A lone tryptophan, set on a helix, is the landmark of this site on RecX, a regulatory protein from Bacteroidota best known in bacteria for restraining the recombinase RecA. Everything said here about binding, structures and outcomes alike, comes from computer prediction, and nothing was measured.

Target, RecX (possibly one domain of it): MAAASPGKGLPDDPDKIKARIMRYCAYRERAHSEVRQKLYEYGLRSEAVEELMAWLITENFLNEERYAITYAGSKFRQKQWGRIKIQQQLQQKGVSDYCINKALQEIDEDEYLATINRLIEKKMAIKADNIYEKRHKIARFLIGKGFEPEKVWQQIRTVLP

Starting binder, a nanobody of 122 residues: QVQLVESGGGLVQAGGSLRLSCAASGSGSFIYAMGWYRQAPGKQRELVAVIYVGDEPYYADSVEGRSTISSDNAKNTVYLQLSSLKPEDTAVYYCNALGFGLSDFDRELSYWGQGTQVTVSS

Predicted structure:
Amino acid sequence: MAAASPGKGLPDDPDKIKARIMRYCAYRERAHSEVRQKLYEYGLRSEAVEELMAWLITENFLNEERYAITYAGSKFRQKQWGRIKIQQQLQQKGVSDYCINKALQEIDEDEYLATINRLIEKKMAIKADNIYEKRHKIARFLIGKGFEPEKVWQQIRTVLP
Amino acid sequence: QVQLVESGGGLVQAGGSLRLSCAASGSGSFIYAMGWYRQAPGKQRELVAVIYVGDEPYYADSVEGRSTISSDNAKNTVYLQLSSLKPEDTAVYYCNALGFGLSDFDRELSYWGQGTQVTVSS
Repeated sequence: MAAASPGKGLPDDPDKIKARIMRYCAYRERAHSEVRQKLYEYGLRSEAVEELMAWLITENFLNEERYAITYAGSKFRQKQWGRIKIQQQLQQKGVSDYCINKALQEIDEDEYLATINRLIEKKMAIKADNIYEKRHKIARFLIGKGFEPEKVWQQIRTVLP
Repeated sequence: QVQLVESGGGLVQAGGSLRLSCAASGSGSFIYAMGWYRQAPGKQRELVAVIYVGDEPYYADSVEGRSTISSDNAKNTVYLQLSSLKPEDTAVYYCNALGFGLSDFDRELSYWGQGTQVTVSS
């Protein structure tokens, strides 16, 4: 990779580079793309990057499935994102469909539906001229957070018959 | 970008029927609703019918009982069957799709077709 140039303040000691990237991975779960980019920033060339990536994976410092599960759980609990938005964000990070599907499956369905209901209740005061307009404004808000339209409408019909 | 292509309009006698079609094509959006609006000369555009993914169809009062909206998800196509047509149904009928951008999921997008003329003679 042309991004790895000699003399750009590169660490001279391969053991220091390895220790540095290990700390980077230990701080929090990292996507493969994040670690690969960080190694290029350290000045490594593509061959060395791929070798160290393989080692990090083998030694379990880096794990795409673990990253995806942690990411999905965090975004659902902290940002109240639905599965569609979580999936789209993980795809943008280069996570495989297999790992994405595993991560989305780890979100508890009862808690997922409960979150949809809480968000509907939170939006009950939304300004609308009639019940039809209110339902659709609420639905658009939840769909925009990435919740599946079918689940959103099922819950709206329960809360706002 | 999503493109909507309408077909099926034309001239029909009062009491007759028409089937309008709207085919959606393109990429970059998550589409969650499609529907039909109409605009008669000198009037504002009004909703006719809409179908949301996962919900029952909704119909404006003016066409309730005389229209059916349906979808063929495999073809990304929405149909509006109009029956018992009246001269008051004369209008340009527009297909509409609502969605969110796939790369910017917070951005709501609305797409419109060019419209198809329906003329009901008395």

Residues are numbered sequentially along each chain, not by an antibody scheme.

The tryptophan is the target's W153. Along the same helix lie P149, E150 and R157. Other helices supply I84, K85, Q88, Q89 and Q92, then Y132, H136, R140, I143 and G144, with G146 in a loop. The surface therefore mixes greasy patches (I84, I143, P149, W153) with basic residues (K85, R140, R157) and one acid, E150.

In the starting model, the binder's CDR1 placed F30 on I84 and P149, and Y32 on I143. CDR2 covered the tryptophan helix, and CDR3 laid F100 and F105 over the I143 and G144 region. Each mutant below carried two changes and was compared with the incumbent, the best design so far.

### V53I and Y58H

Both changes fell in CDR2. V53 lay against the target's P149, and Y58 against its Y132. Predicted outcome for V53I with Y58H: a clear gain of affinity. The mutant became the incumbent. I53 stayed on P149 and H58 stayed on Y132. Isoleucine probably offered the proline a little more nonpolar surface, though the pair cannot be separated.

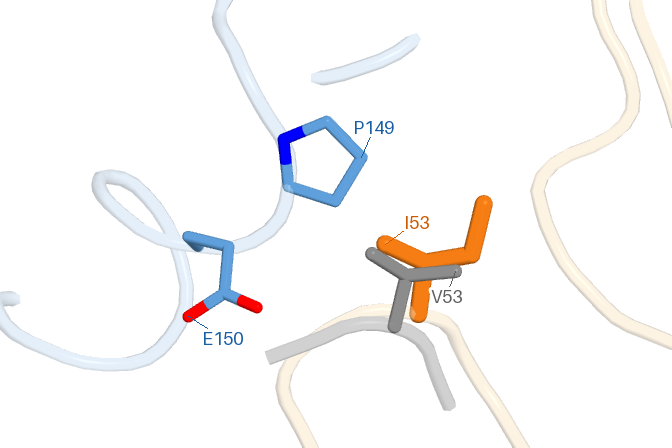
V53I in close-up, with the old side chain in gray, the new one in orange and the target's P149 and E150 in blue. Here and below, any dashes link polar atoms that lie close in one sampled model; the description keeps to bonds found in a majority of the models.

### Y32D and D55M

In the incumbent, CDR1 residue Y32 rested on the target's R140 and I143. D55, in CDR2, hydrogen-bonded to H136, lay against W153 and formed a salt bridge with R157. All told, the Y32D, D55M variant was predicted to bind the target far more weakly, and the incumbent stayed. The model gave no reliable placement for either new side chain. One plausible factor is that D32 put a small charged group where a broad aromatic ring had covered I143; the share owed to D55M is unknown.

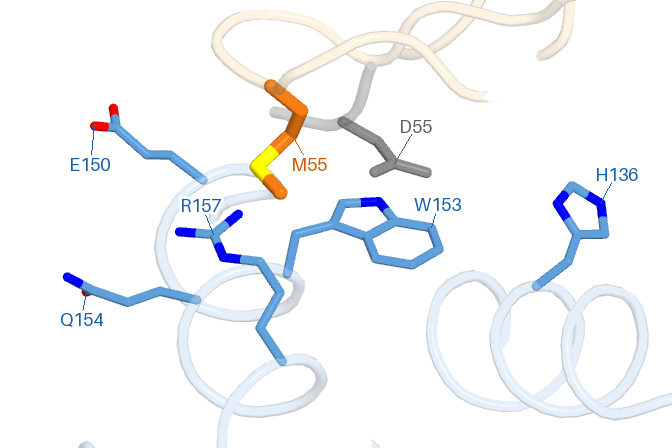
D55M in close-up, with the target's H136, E150, W153, Q154 and R157.

### F30V and G54I

F30, in CDR1, covered the target's I84, I143 and P149. G54, in CDR2, has no side chain, and its backbone hydrogen-bonded to R157. For F30V with G54I against the target, the prediction was a large regression from the incumbent, which was kept. No trustworthy arrangement emerged, so the new contacts cannot be read. Isoleucine may simply have been too bulky where glycine had sat, but the smaller V30 could also have contributed.

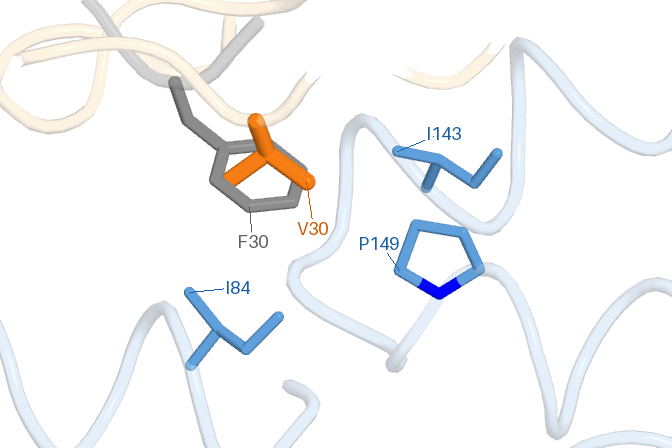
F30V in close-up, with the target's I84, I143 and P149.

### G54N and D106Q

G54 again offered its backbone hydrogen bond to the target's R157. D106, in CDR3, made a salt bridge with K85. The G54N, D106Q mutant was expected to bind the target much less avidly than the incumbent, and was dropped. Its interface was not resolved with any certainty. Glutamine is uncharged and cannot form a salt bridge with K85, which may have cost affinity, but N54 also added a side chain at the glycine position, and the two effects are entangled.

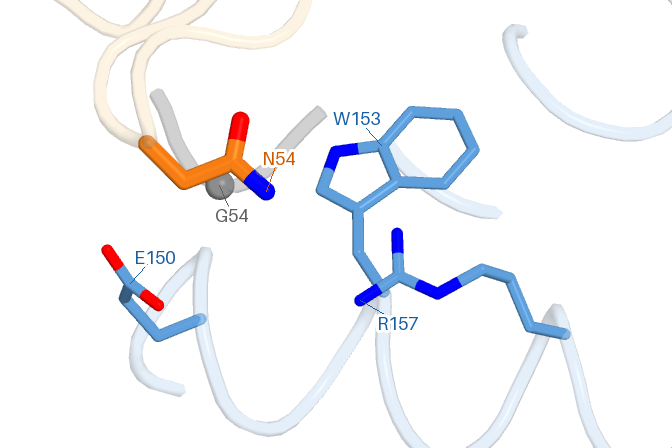
G54N laid onto the earlier design's pose, with the target's E150, W153 and R157.

### F100Y and S103N

Both changes were in CDR3. F100 sat on the target's I143 and G144, while S103 made only slight contact with Q89 and Q92. Predicted outcome for F100Y with S103N: a loss of affinity, plain rather than drastic. The incumbent stood. The predicted pose was too uncertain to show what Y100 or N103 touched. A likely contributor is tyrosine's hydroxyl, a polar group added to a ring that had been resting on a largely nonpolar patch.

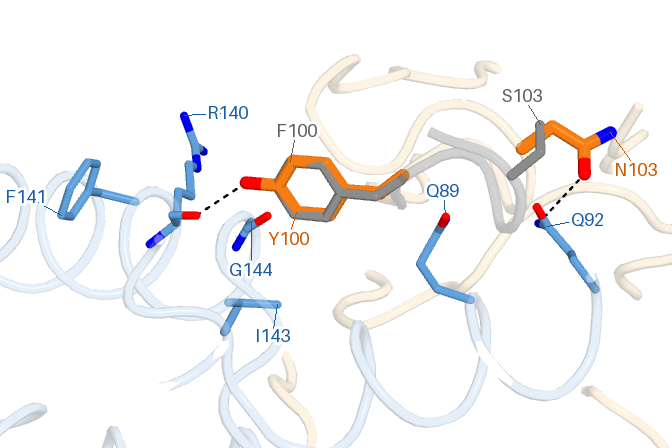
F100Y and S103N in close-up, with the target's Q89, Q92, R140, F141, I143 and G144.

### H58I and F100D

H58, gained in the first mutant, lay against the target's Y132. F100 still covered I143 and G144. All told, the H58I, F100D variant was predicted to bind the target far more weakly, and neither change was kept. Again the model settled on no dependable interface. Aspartate is small and charged, a poor substitute for phenylalanine beside I143, so F100D is a reasonable suspect. H58I also removed an aromatic ring facing Y132, and its effect was not isolated.

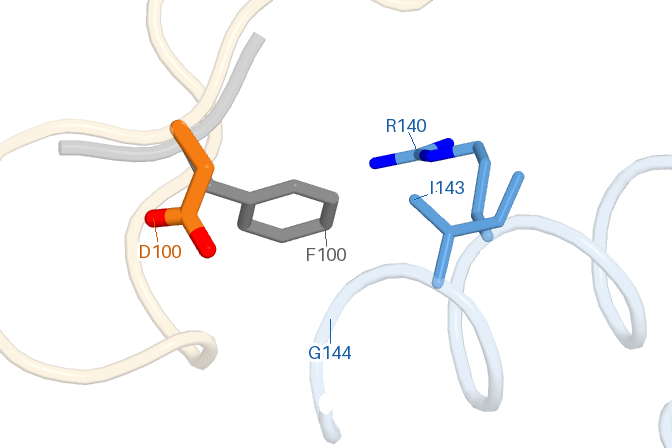
F100D laid onto the earlier design's pose, with the target's R140, I143 and G144.

### Y52P and S103R

Y52, in CDR2, rested on the target's H136. S103 kept its slight contact with Q89 and Q92. For Y52P with S103R against the target, the prediction was a clear improvement on the incumbent, and both changes were carried forward. P52 moved onto W153, whereas R103 touched Q89 and Q92 as lightly as the serine had. The hydrogen bond from D55 to H136 disappeared. Proline's compact nonpolar ring probably suited the tryptophan, although the arginine's contribution remains unknown.

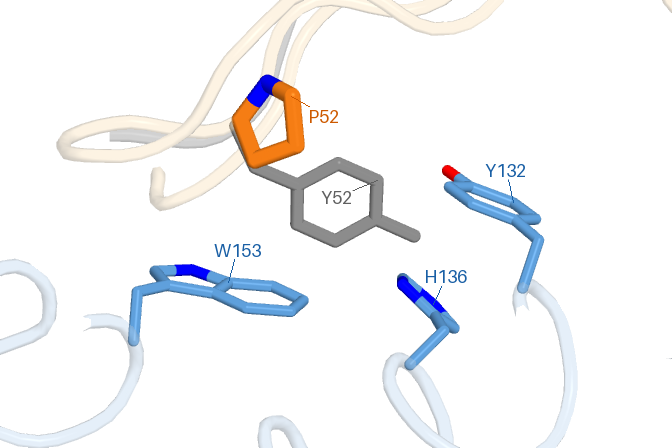
Y52P in close-up, with the target's Y132, H136 and W153.

### G54D and L98E

G54 still made its backbone hydrogen bond to the target's R157. L98, in CDR3, had no lasting contact with the target. The G54D, L98E mutant was expected to bind the target less avidly than the incumbent, which was retained. This time the contacts were readable. D54 lay against E150, while E98 touched nothing steadily. F105 lost its contact with K85, and E108 its contact with R140. The plainest inference is repulsion, since D54 and E150 are both negatively charged.

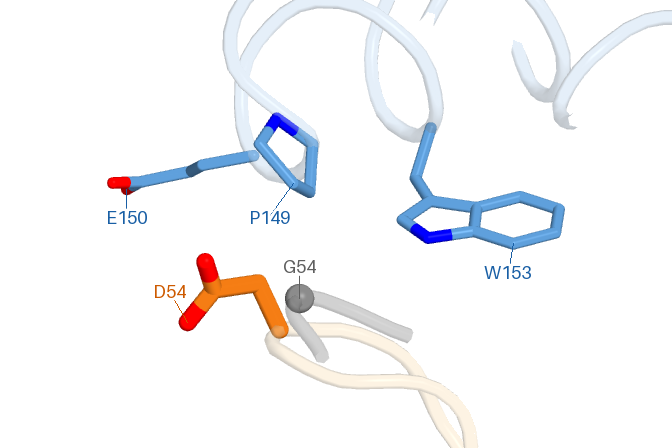
G54D in close-up, with the target's P149, E150 and W153.

### D55G and E56P

D55 lay against the target's W153 and held its salt bridge with R157. Its neighbor E56 had no steady contact. Predicted outcome for D55G with E56P: a large gain of affinity. This mutant became the incumbent. G55 only grazed W153, but P56 now rested firmly on it. The salt bridge was gone, and so was E108's contact with R140. Nonpolar cover over the tryptophan apparently outweighed the lost charge pairing, though the two changes were never tested apart.

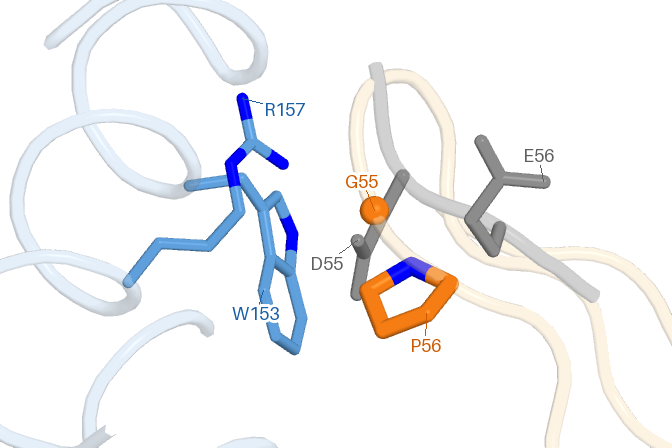
D55G and E56P in close-up, with the target's W153 and R157.

### G54D and D106Y

In the new incumbent, G54 made only light contact with the target's E150, W153 and R157. D106 kept its salt bridge with K85. All told, the G54D, D106Y variant was predicted to bind the target far more weakly, and the incumbent was unchanged. No contacts could be assigned with assurance. D54 would again bring a negative charge close to E150, which may explain part of the loss, while tyrosine could not replace the aspartate's charge opposite K85.

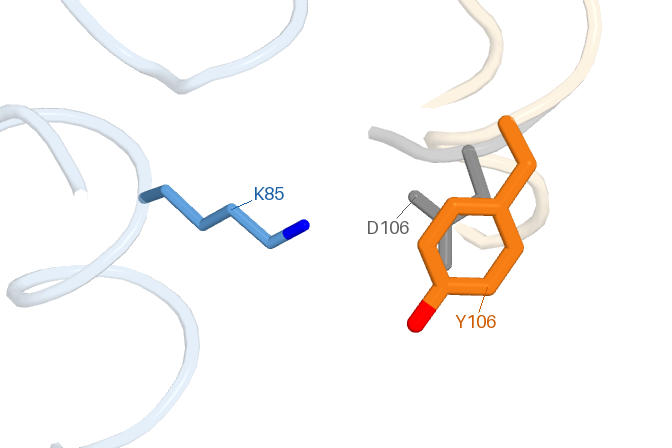
D106Y laid onto the earlier design's pose, with the target's K85.

### F30L and L102F

F30 covered the target's I84, I143 and P149. L102, in CDR3, brushed Q88. For F30L with L102F against the target, the prediction was essentially no change from the incumbent, and neither change was adopted. L30 kept I84 and I143 but lost P149. F102 settled more fully on Q88, and E108 regained R140. Small gains and losses seem to have offset one another.

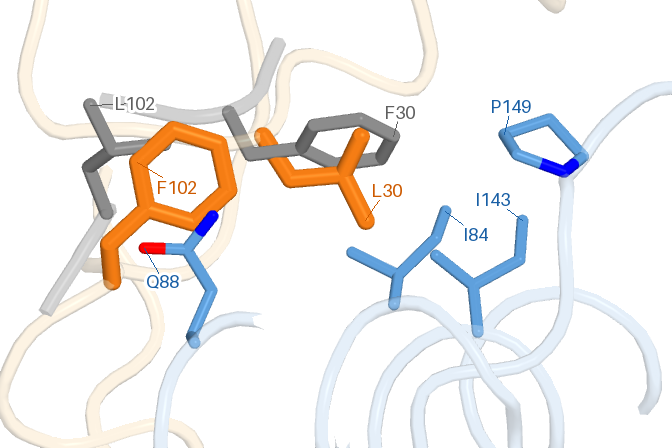
F30L and L102F in close-up, with the target's I84, Q88, I143 and P149.

### F30L and H58Y

F30 was again the residue over the target's I84, I143 and P149, and H58 the one on Y132. The F30L, H58Y mutant was expected to bind the target about as avidly as the incumbent, which stayed in place. L30 held I84 and I143 without P149, and Y58 remained on Y132. Y32 gained H136, while V50 lost Y132 and D106 lost its salt bridge with K85. At position 58, one aromatic ring had replaced another, which may be why little changed.

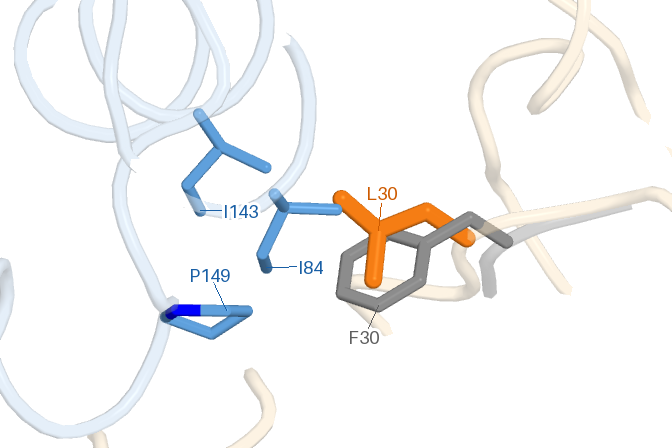
F30L in close-up, from the mutant that also carried H58Y, with the target's I84, I143 and P149.

### G54Y and F100S

G54 touched the target's E150, W153 and R157 lightly. F100 now covered R140 as well as I143 and G144. Predicted outcome for G54Y with F100S: a large loss of affinity. The incumbent held. The model offered no firm view of either new residue. Serine is small and polar, so it probably could not replace the phenylalanine's nonpolar cover, but the bulky Y54 may have been just as harmful.

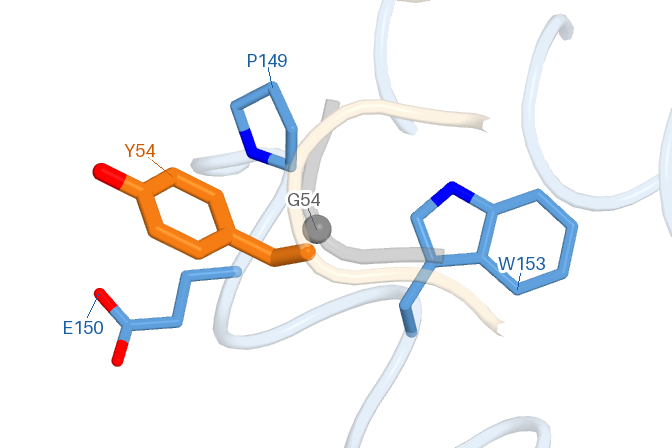
G54Y in close-up, with the target's P149, E150 and W153.

### I53W and F100Y

I53 lay on the target's P149, and F100 on R140, I143 and G144. All told, the I53W, F100Y variant was predicted to bind the target far more weakly, and it was set aside. Yet W53 remained on P149, and Y100 kept I143 and G144 while its side chain hydrogen-bonded to the backbone of R140. The only listed loss was Y32's contact with R140. These contacts do not account for so large a drop.

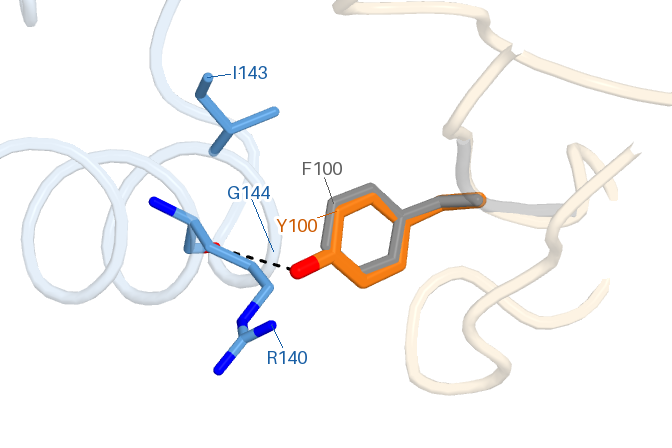
F100Y in close-up, with the target's R140, I143 and G144.

### G55P and L102D

G55 grazed the target's W153, and L102 brushed Q88. For G55P with L102D against the target, the prediction was a large regression from the incumbent, which remained. Neither new residue could be placed with any certainty. Proline is much more rigid than glycine and may have disturbed the CDR2 loop, but D102 also introduced a charge, and nothing here separates the two.

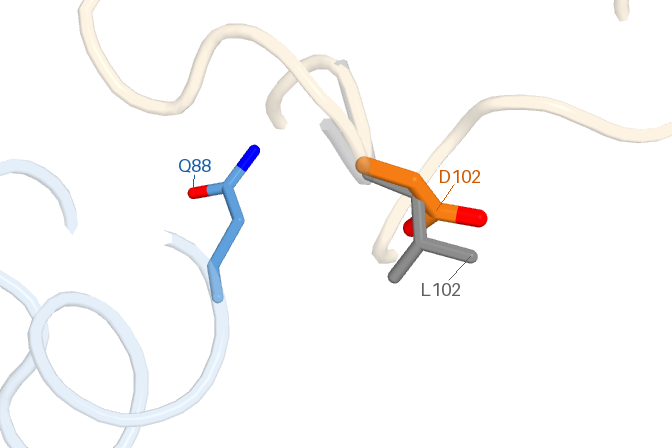
L102D in close-up, with the target's Q88.

### F30L and R107K

F30 covered the target's I84, I143 and P149. R107, in CDR3, had no steady contact. The F30L, R107K mutant was expected to bind the target more avidly than the incumbent, and it took over that place. L30 now kept all three of the phenylalanine's contacts, K107 still touched nothing steadily, and D106 lost its salt bridge with K85. The contacts do not explain the gain. F30L had made no overall difference with two other partners, so it cannot be credited alone.

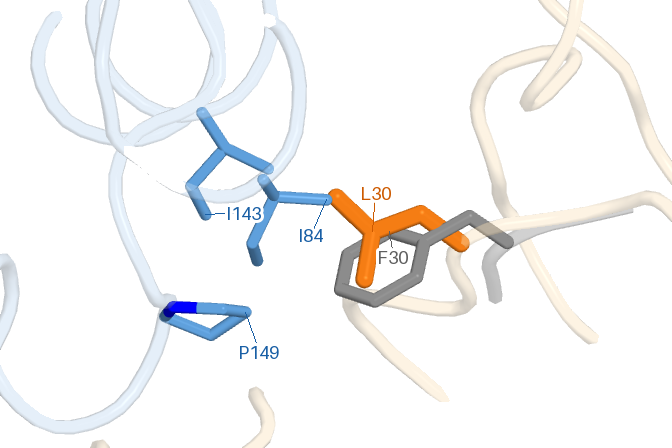
F30L in close-up, from the mutant that also carried R107K, with the target's I84, I143 and P149.

### The final design

That last mutant was the best of the run, and was predicted to bind far more strongly than the starting design. It carries F30L, Y52P, V53I, D55G, E56P, Y58H, S103R and R107K.

Final binder: QVQLVESGGGLVQAGGSLRLSCAASGSGSLIYAMGWYRQAPGKQRELVAVIPIGGPPHYADSVEGRSTISSDNAKNTVYLQLSSLKPEDTAVYYCNALGFGLRDFDKELSYWGQGTQVTVSS

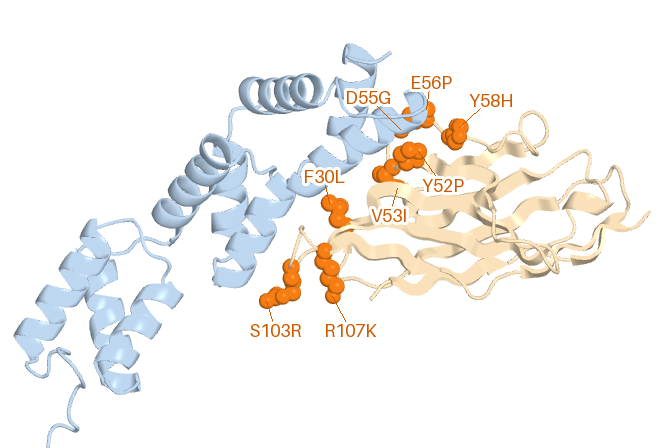
The whole final complex, with the target in pale blue, the binder in pale orange and the side chains that differ from the start as orange spheres.

### What this target wants from a binder

The predictions favor compact, nonpolar cover over W153. P52 and P56 provide it in the final model, and each arrived in a mutant with a predicted gain. Beside them, I53 suits P149; tryptophan there was tried only alongside F100Y, and that pair did badly.

Position 54 is best left as glycine. Isoleucine, asparagine, aspartate and tyrosine all came with predicted losses, always beside a second change. Aspartate has the clearest objection, its closeness to E150. Glycine also looks suitable at 55, where proline and methionine appeared only in losing pairs.

Position 100 calls for phenylalanine, over R140, I143 and G144. Tyrosine, aspartate and serine all fared worse, though never alone. Position 30 needs a sizeable nonpolar side chain for I84, I143 and P149: leucine served at least as well as phenylalanine, while valine appeared only in a losing pair. Y32 and F105 complete this greasy core; Y32D was part of a heavy loss, and F105 was never varied. At 58, histidine or tyrosine can face Y132. At 102, leucine or phenylalanine suits Q88, while aspartate is doubtful.

Charge pairing looks secondary. The bridge from D55 to R157 was given up in a mutant with a large predicted gain, and the one from D106 to K85 was absent from the final model. Even so, replacing D106 is not advised, because both attempts, each paired with a change at G54, were predicted to be much weaker.